The target was the Gene 59 protein of a Mycobacterium phage.

Target sequence: MGRAAKRTPGYRVQNRKHKRKPCKDCVAQGLPLTRDAKYPGPRCATHHREFKAARSSTSWETRILATYGITAEEYWAIYEFQGGRCYICQRANGKRKRLSVDHDHKTGIVRGLLCTMCNKYILGWARDCIEMLQRAIDYLRKPPAVQVIGERIAPIEADKLRSQT

Starting minibinder sequence: QDEEERKMMQEMYNQIMAEAREVLSEEELEEFRELFKQVEDYTDFMIVYLELKIPILKKRRELRKKKKKKKQ

Predicted complex (target, then binder):
Amino acid sequence: MGRAAKRTPGYRVQNRKHKRKPCKDCVAQGLPLTRDAKYPGPRCATHHREFKAARSSTSWETRILATYGITAEEYWAIYEFQGGRCYICQRANGKRKRLSVDHDHKTGIVRGLLCTMCNKYILGWARDCIEMLQRAIDYLRKPPAVQVIGERIAPIEADKLRSQT
Amino acid sequence: QDEEERKMMQEMYNQIMAEAREVLSEEELEEFRELFKQVEDYTDFMIVYLELKIPILKKRRELRKKKKKKKQ
């Protein structure tokens, strides 16, 4: 038996204009759907904390902080901002392989989360989808990470920028 | 690195200008040629490249629709 959240007197489907996905673990455990998927990721706050504690992700969190200067919380905030998918192709959702953190190699600015193909080539081997091309333009002009966490210069590039000043 | 990036940009430029020549006017081509001259880094290059790619695709779609209508 999974951990059950007790039903509350106030439980019911909230028909707000904004449609949110229910918490993944609440759905899987058959719990009342009073808690939407929230920051960070596909779970309510309760199940997110349990997931984080039950899985050791400290090496990944350490790597992205050291490489890109972002915390796990910031990563998942950008992920949610992007709709839970690669910003450009809108296909990869990071379920099998986490979306890669992208940065501008010239300025060092962290730009957002992309699948491996979009990260490597901006479009990867993408077919000529006009909507995808427009999203790539929007991405380069107004990077999602900058909108969520401000200009964050990746440490991997920071030493180069200082030595060039 | 910078040499590989420059080579890749040159190859992409040559390819997209060949694509553009098939469907855009010489006046439109010259406008984009001028935009590419102003490019200073890879990000600027990609923005202009993508801005050119979109009208190429739109024009190709229009030409396919006209060809289909003529067969009626």

All structures and effects of sequence changes were inferred from computational predictions, not measured.

T43H+K58T+R61F left the binder's predicted hold on the target far looser than that of the starting design, which remained the parent. In the binder's third helix, Thr43 had hydrogen-bonded to target Asp104 and rested against Leu140, while binder Lys58 and Arg61 had grazed target Ile130. The variant could not be placed reliably. Histidine may have been too bulky to replace threonine, but the swaps were not tested separately.

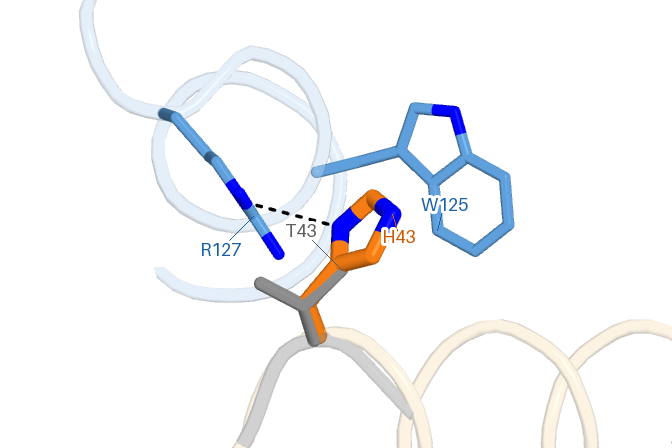
T43H with target Trp125 and Arg127, the parent overlaid on the variant's pose (old side chain gray, new orange, target residues blue). The close-ups each come from a single predicted structure, whose polar contacts are dashed; only those that persist from model to model count as bonds in the text.

Next to the parent, the T43D+M46Y+I54Y variant was predicted to bind far worse. Binder Met46 had lain against target Ile122, and binder Ile54 against target Ile130 and Leu133. No dependable pose emerged. Tyrosines could have crowded these nonpolar contacts, and an aspartate at position 43 would be expected to repel target Asp104.

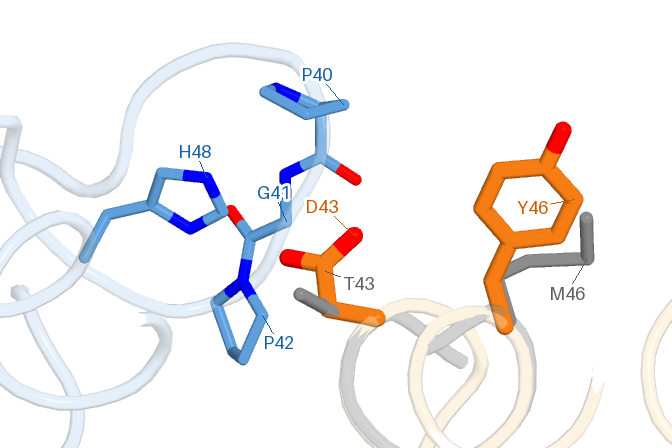
T43D and M46Y with target Pro40, Gly41, Pro42 and His48, the parent overlaid on the variant's pose.

M46Y+L57Y+R61L greatly weakened predicted binding. Binder Leu57 had fitted against target Asp128 and Ile130, so, as at binder Met46, a large ring replaced a side chain already in contact. Crowding was again plausible, although the binder's position was too uncertain to show it.

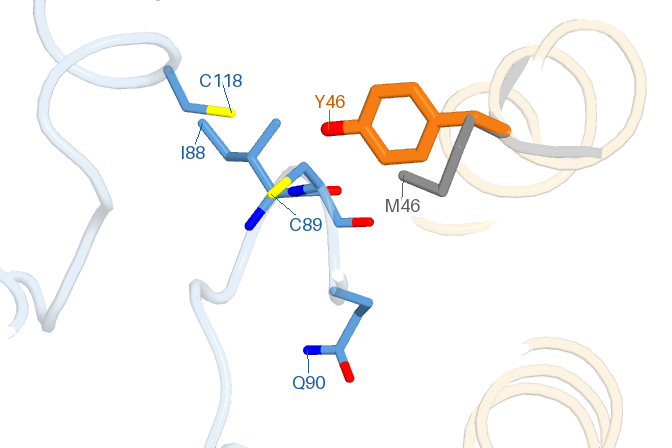
M46Y with target Ile88, Cys89, Gln90 and Cys118, the parent overlaid on the variant's pose.

For E11K+Y42R+K68L, the predicted outcome was a gain of affinity, and this variant became the parent. Binder Tyr42 had only brushed target Tyr121, and none of the new side chains touched the target consistently. Elsewhere, binder Tyr49 now met target Leu123, and binder Arg61 hydrogen-bonded to the backbone of target Asp128. The benefit may therefore have been indirect, through a change in how the third helix sat.

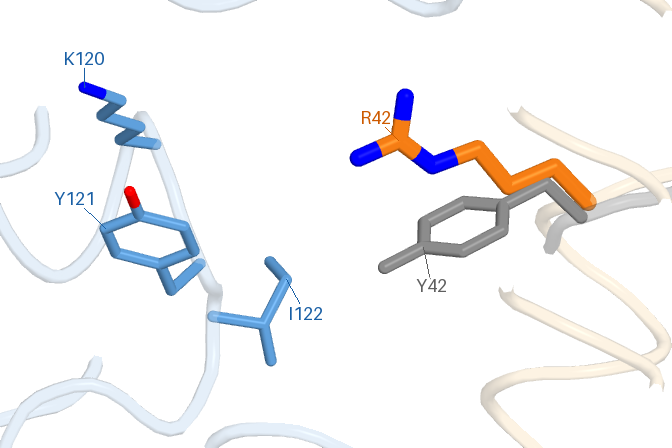
Y42R with target Lys120, Tyr121 and Ile122.

Predicted affinity after T43N+R61M stood below that of the parent. Binder Thr43 had been hydrogen-bonding to target Asp104 and Arg111, while binder Arg61 had combined its backbone bond with packing against target Ile130. The new pose was unreliable, but methionine cannot donate arginine's hydrogen bond and asparagine differs from threonine in reach, so either polar contact could have suffered.

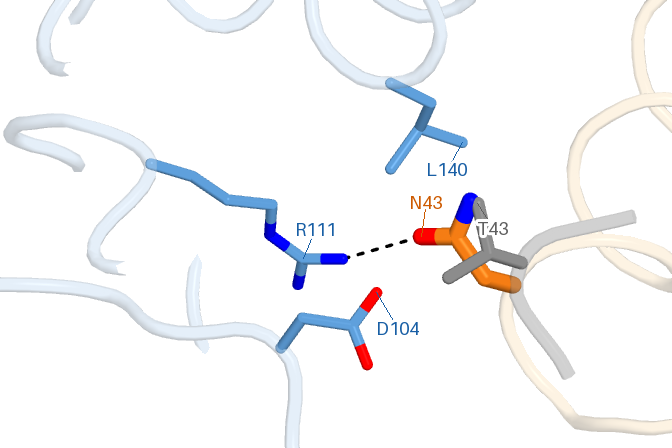
T43N with target Asp104, Arg111 and Leu140.

P55A+L57I+K65A left the modelled hold tighter than the parent's, and all three swaps were carried forward. Binder Ile57 touched target Asp128 and Ile130 as leucine had, positions 55 and 65 made no lasting contact, and binder Leu50 lost touch with target Leu123. The contacts thus did not explain the gain. Replacing proline with helix-favoring alanine may have steadied the third helix.

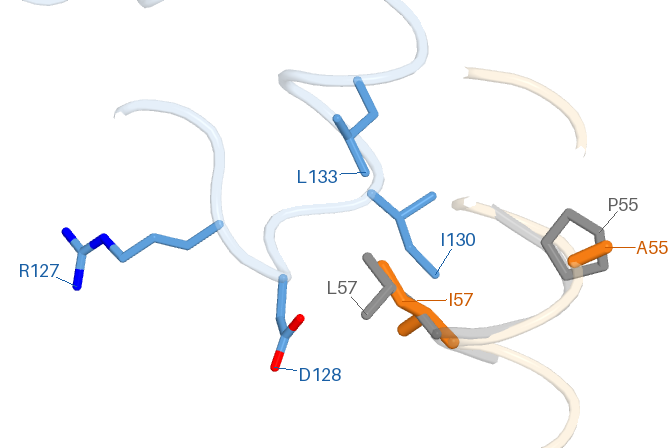
L57I and P55A with target Arg127, Asp128, Ile130 and Leu133.

Compared with the parent, the M46I+I54L variant bound far worse in the prediction. Binder Met46 had by now settled against target Leu123, and binder Ile54 against target Ile130, Leu133 and Gln134. Both swaps preserved hydrophobicity but altered branching, and the lack of a reliable pose suggested that shape mattered at one or both sites.

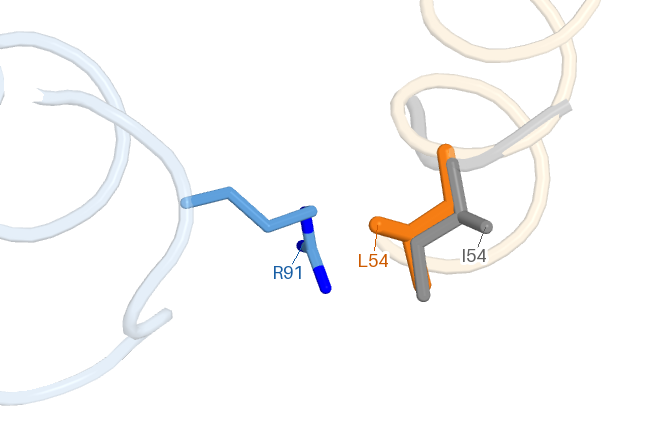
I54L with target Arg91, the parent overlaid on the variant's pose.

E5Q+I47L+E51D sharply weakened computed binding. Binder Ile47 had packed against target Leu140 and Arg141, and binder Glu51 had formed a salt bridge with that arginine; Glu5, in the binder's first helix, had no regular partner. The variant had no trustworthy placement. The shorter aspartate may have fallen short of the arginine, or leucine may have fitted the adjacent surface poorly.

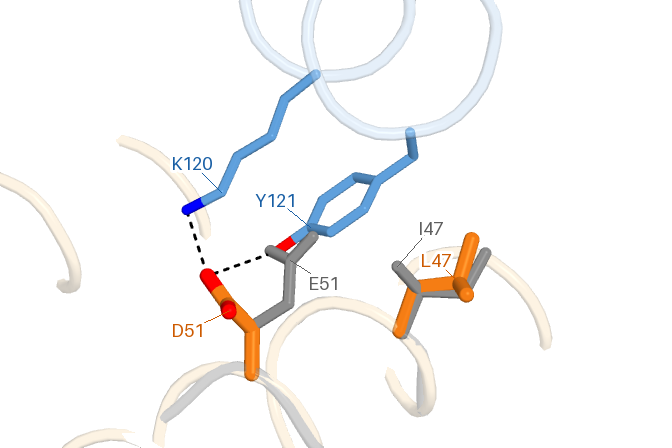
E51D and I47L with target Lys120 and Tyr121, the parent overlaid on the variant's pose.

For E40K+I57V+K70P, the prediction was a loss of affinity. Binder Val57 kept isoleucine's partners, binder loop residue Lys40 skimmed target Lys106, and binder Pro70 made no steady contact. Binder Glu4 gained a salt bridge to target Lys120, and binder Met8 a contact with target Tyr121. However, binder Met46 left target Leu123, binder Arg61 lost its backbone bond, and binder Asp41 approached the like-charged target Asp104. These costs may have outweighed the additions.

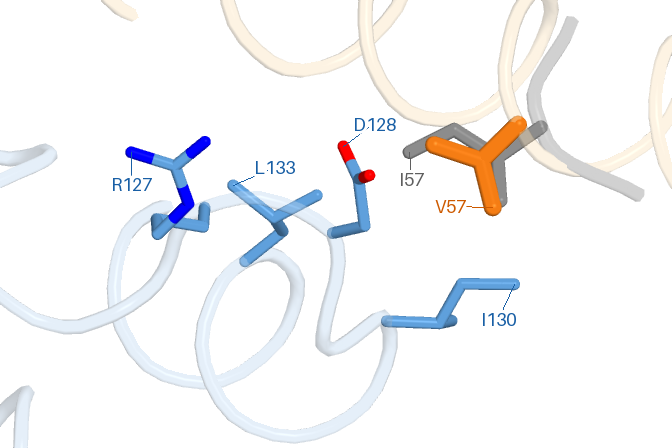
I57V with target Arg127, Asp128, Ile130 and Leu133.

Computed affinity after E5Y+M46V+K53Q fell far below the parent's. Of the binder residues replaced, Met46 had made the firmest contact, with target Leu123, whereas binder Lys53 had lightly touched target Arg127 and Leu133. Valine's shorter reach and lower helix propensity offered a possible cause, which the uncertain pose could not confirm.

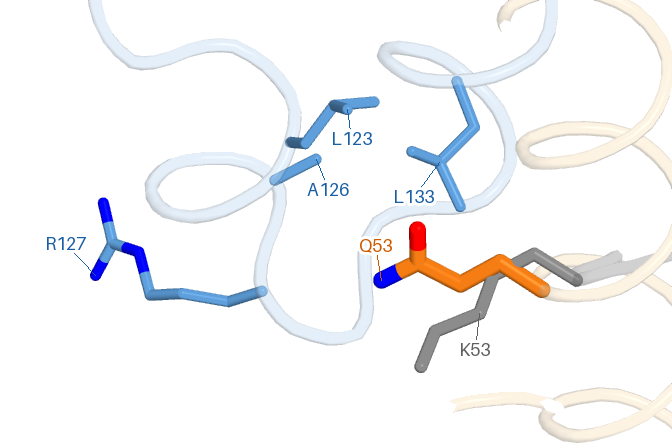
K53Q with target Leu123, Ala126, Arg127 and Leu133.

I47D+K53Y left the expected hold far looser than the parent's. No convincing arrangement of the complex was found. Aspartate might have seemed a partner for target Arg141, but it removed the nonpolar side chain that had covered target Leu140. That loss was a likely contributor, though tyrosine at binder position 53 could also have interfered.

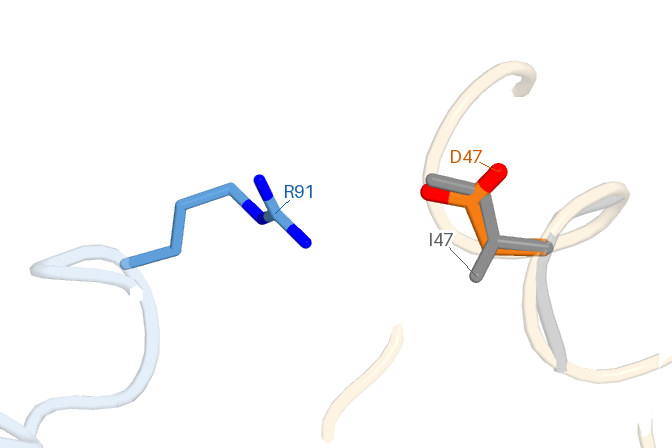
I47D with target Arg91, the parent overlaid on the variant's pose.

Next to the parent, the Y49I+L50Y variant was predicted to bind far better, and it became the new parent. Binder Leu50 had touched target Ala136 and Ile137; tyrosine kept these and also reached target Ile122, Leu123 and Leu140. Binder Ile49 retained the contact with target Leu123, while binder Met46 lost it. The ring's wider coverage of this hydrophobic patch was one possible explanation, and a better fit of the smaller side chain at position 49 was another.

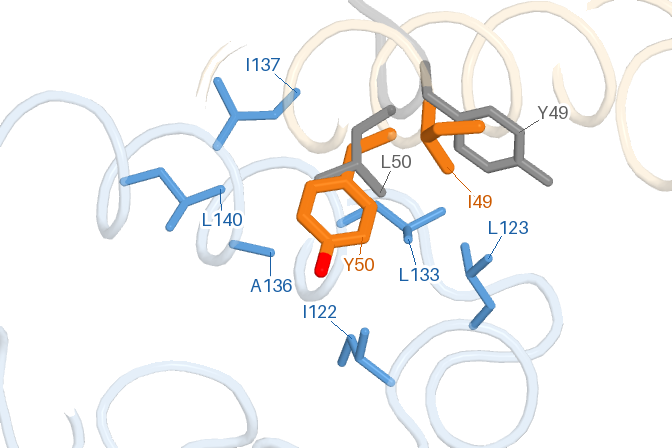
L50Y and Y49I with target Ile122, Leu123, Leu133, Ala136, Ile137 and Leu140.

T43M+I47M+R61F greatly weakened modelled binding. The swaps removed the side chains that hydrogen-bonded to target Asp104 and the Asp128 backbone, and replaced the branched residue lying against target Leu140 and Arg141. The binder could no longer be positioned with confidence, consistent with a need for polar groups at the ends of the hydrophobic face.

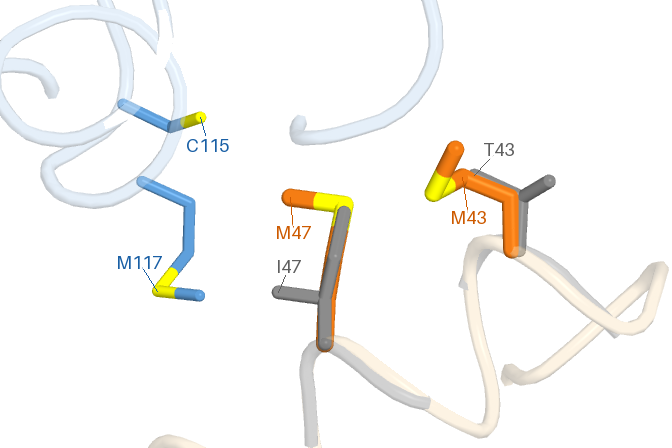
I47M and T43M with target Cys115 and Met117, the parent overlaid on the variant's pose.

For D41N+Y50L+R64K, the predicted outcome was essentially no change in affinity, and the parent was kept. Binder Leu50 reached only target Ala136 and Ile137, binder Asn41 lost aspartate's contact with target Lys106, and position 64 remained unengaged. Binder Asp2 formed a salt bridge with that lysine, and binder Ile54 gained target Gln134. Either these compensated, or the tyrosine's extra contacts contributed little.

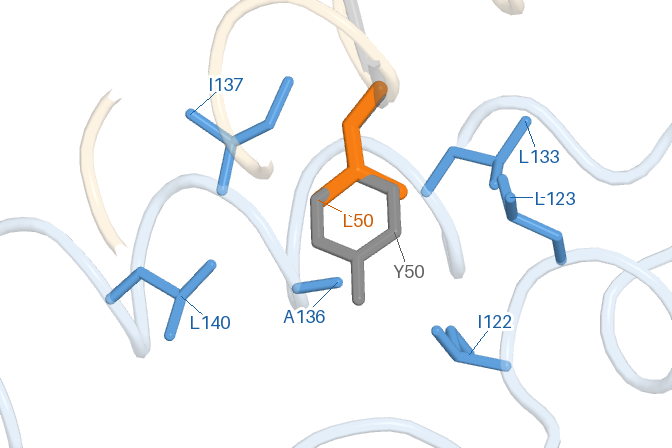
Y50L with target Ile122, Leu123, Leu133, Ala136, Ile137 and Leu140.

Expected affinity after R21E+K53A+I57V stood below that of the parent. Binder Ala53 still touched target Leu133, binder Val57 still touched target Asp128 and Ile130, and position 21 in the first helix had no steady partner. The unchanged contacts did not account for the loss, although smaller side chains may have covered the same residues less fully.

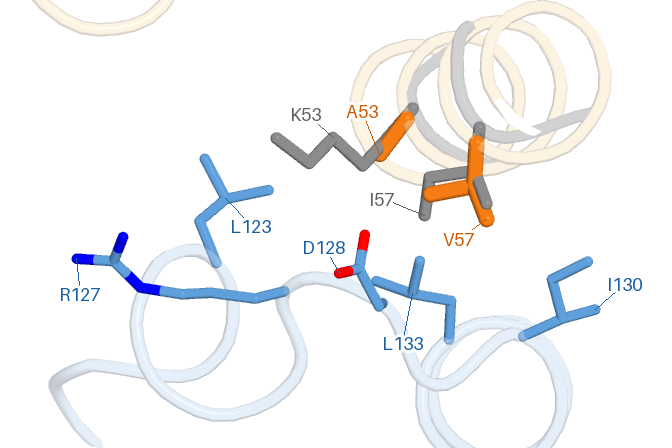
I57V and K53A with target Leu123, Arg127, Asp128, Ile130 and Leu133.

I47L+Y50F+R61H left the computed hold far looser than the parent's. The swaps reshaped the side chain facing target Leu140 and Arg141, removed the hydroxyl of binder Tyr50, and shortened the residue that had reached the backbone of target Asp128. With no reliable pose, the cause remained open, but earlier variants altering binder Ile47 or Arg61 had also fared badly.

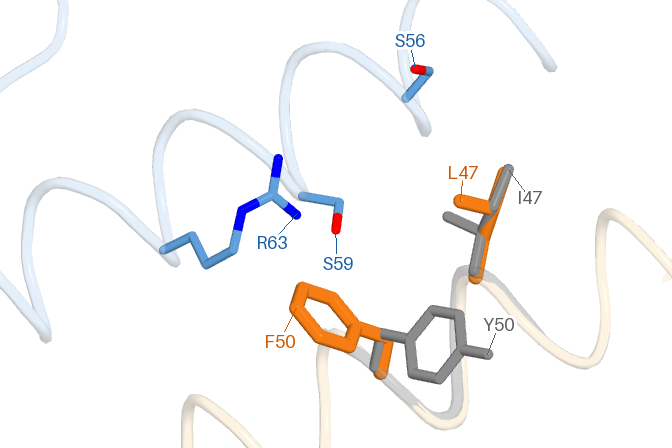
Y50F and I47L with target Ser56, Ser59 and Arg63, the parent overlaid on the variant's pose.

Relative to the parent, the R21E+E30Q+Y50L variant was predicted to bind about equally well, and it was not carried forward. Binder positions 21 and 30 made no steady contact, and binder Leu50 again met only target Ala136 and Ile137. This time no compensating contacts appeared. Tyrosine therefore seemed dispensable, suggesting that Y49I had mattered in the earlier gain, although it was never tested alone.

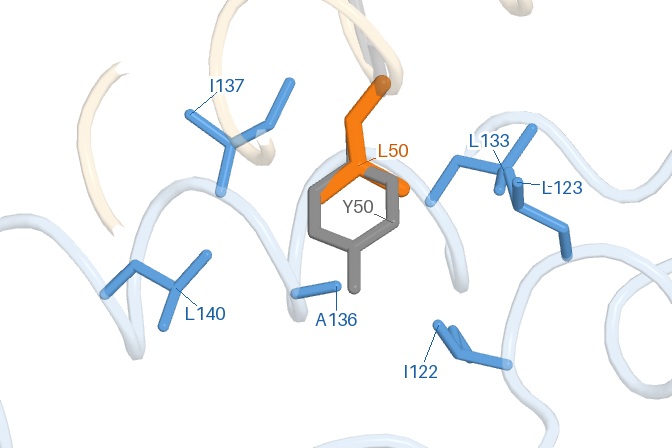
Y50L with target Ile122, Leu123, Leu133, Ala136, Ile137 and Leu140.

The best design overall carried E11K+Y42R+Y49I+L50Y+P55A+L57I+K65A+K68L. It had a confidently modelled interface and was predicted to bind far better than the starting design.

Final sequence: QDEEERKMMQKMYNQIMAEAREVLSEEELEEFRELFKQVEDRTDFMIVIYELKIAIIKKRRELRAKKLKKKQ

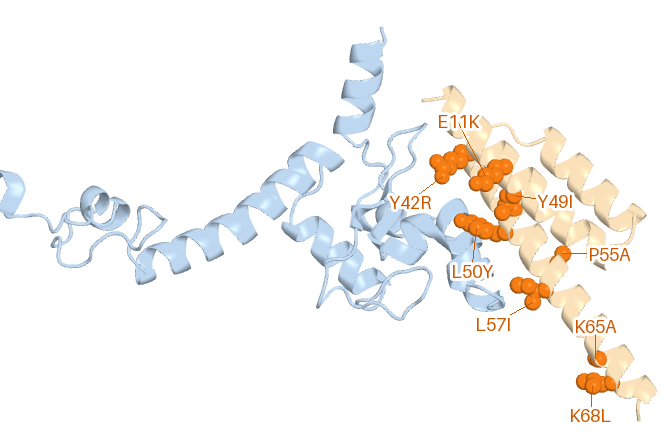
The whole final complex, with the target pale blue, the binder pale orange and side chains that differ from the start as orange spheres.

The predictions favored a binder that laid one helix, free of proline at position 55, along the target's hydrophobic surface. At its center, binder Ile47 met target Leu140 and Arg141, binder Ile49 met target Leu123, and either tyrosine or leucine at position 50 covered target Ala136 and Ile137. Further along, binder Ile54 and Ile57, flanked by the long side chains of Lys53 and Lys58, covered the patch around target Ile130 and Leu133. The favored polar contacts were a small hydrogen-bonding residue, Thr43, for target Asp104; a long acidic residue, Glu51, for target Arg141; and a long donor, Arg61, for the backbone of target Asp128.

The predictions disfavored variants that replaced those polar residues, reshaped or charged binder Ile47, altered Ile54, or shortened positions 53 and 57. Variants with tyrosine, isoleucine or valine in place of binder Met46 also fared poorly, although that residue made no steady contact in the final design. Because swaps always came in groups, these preferences remained inferences, but they suggested that preserving hydrophobicity or charge was not enough without a matching shape and reach.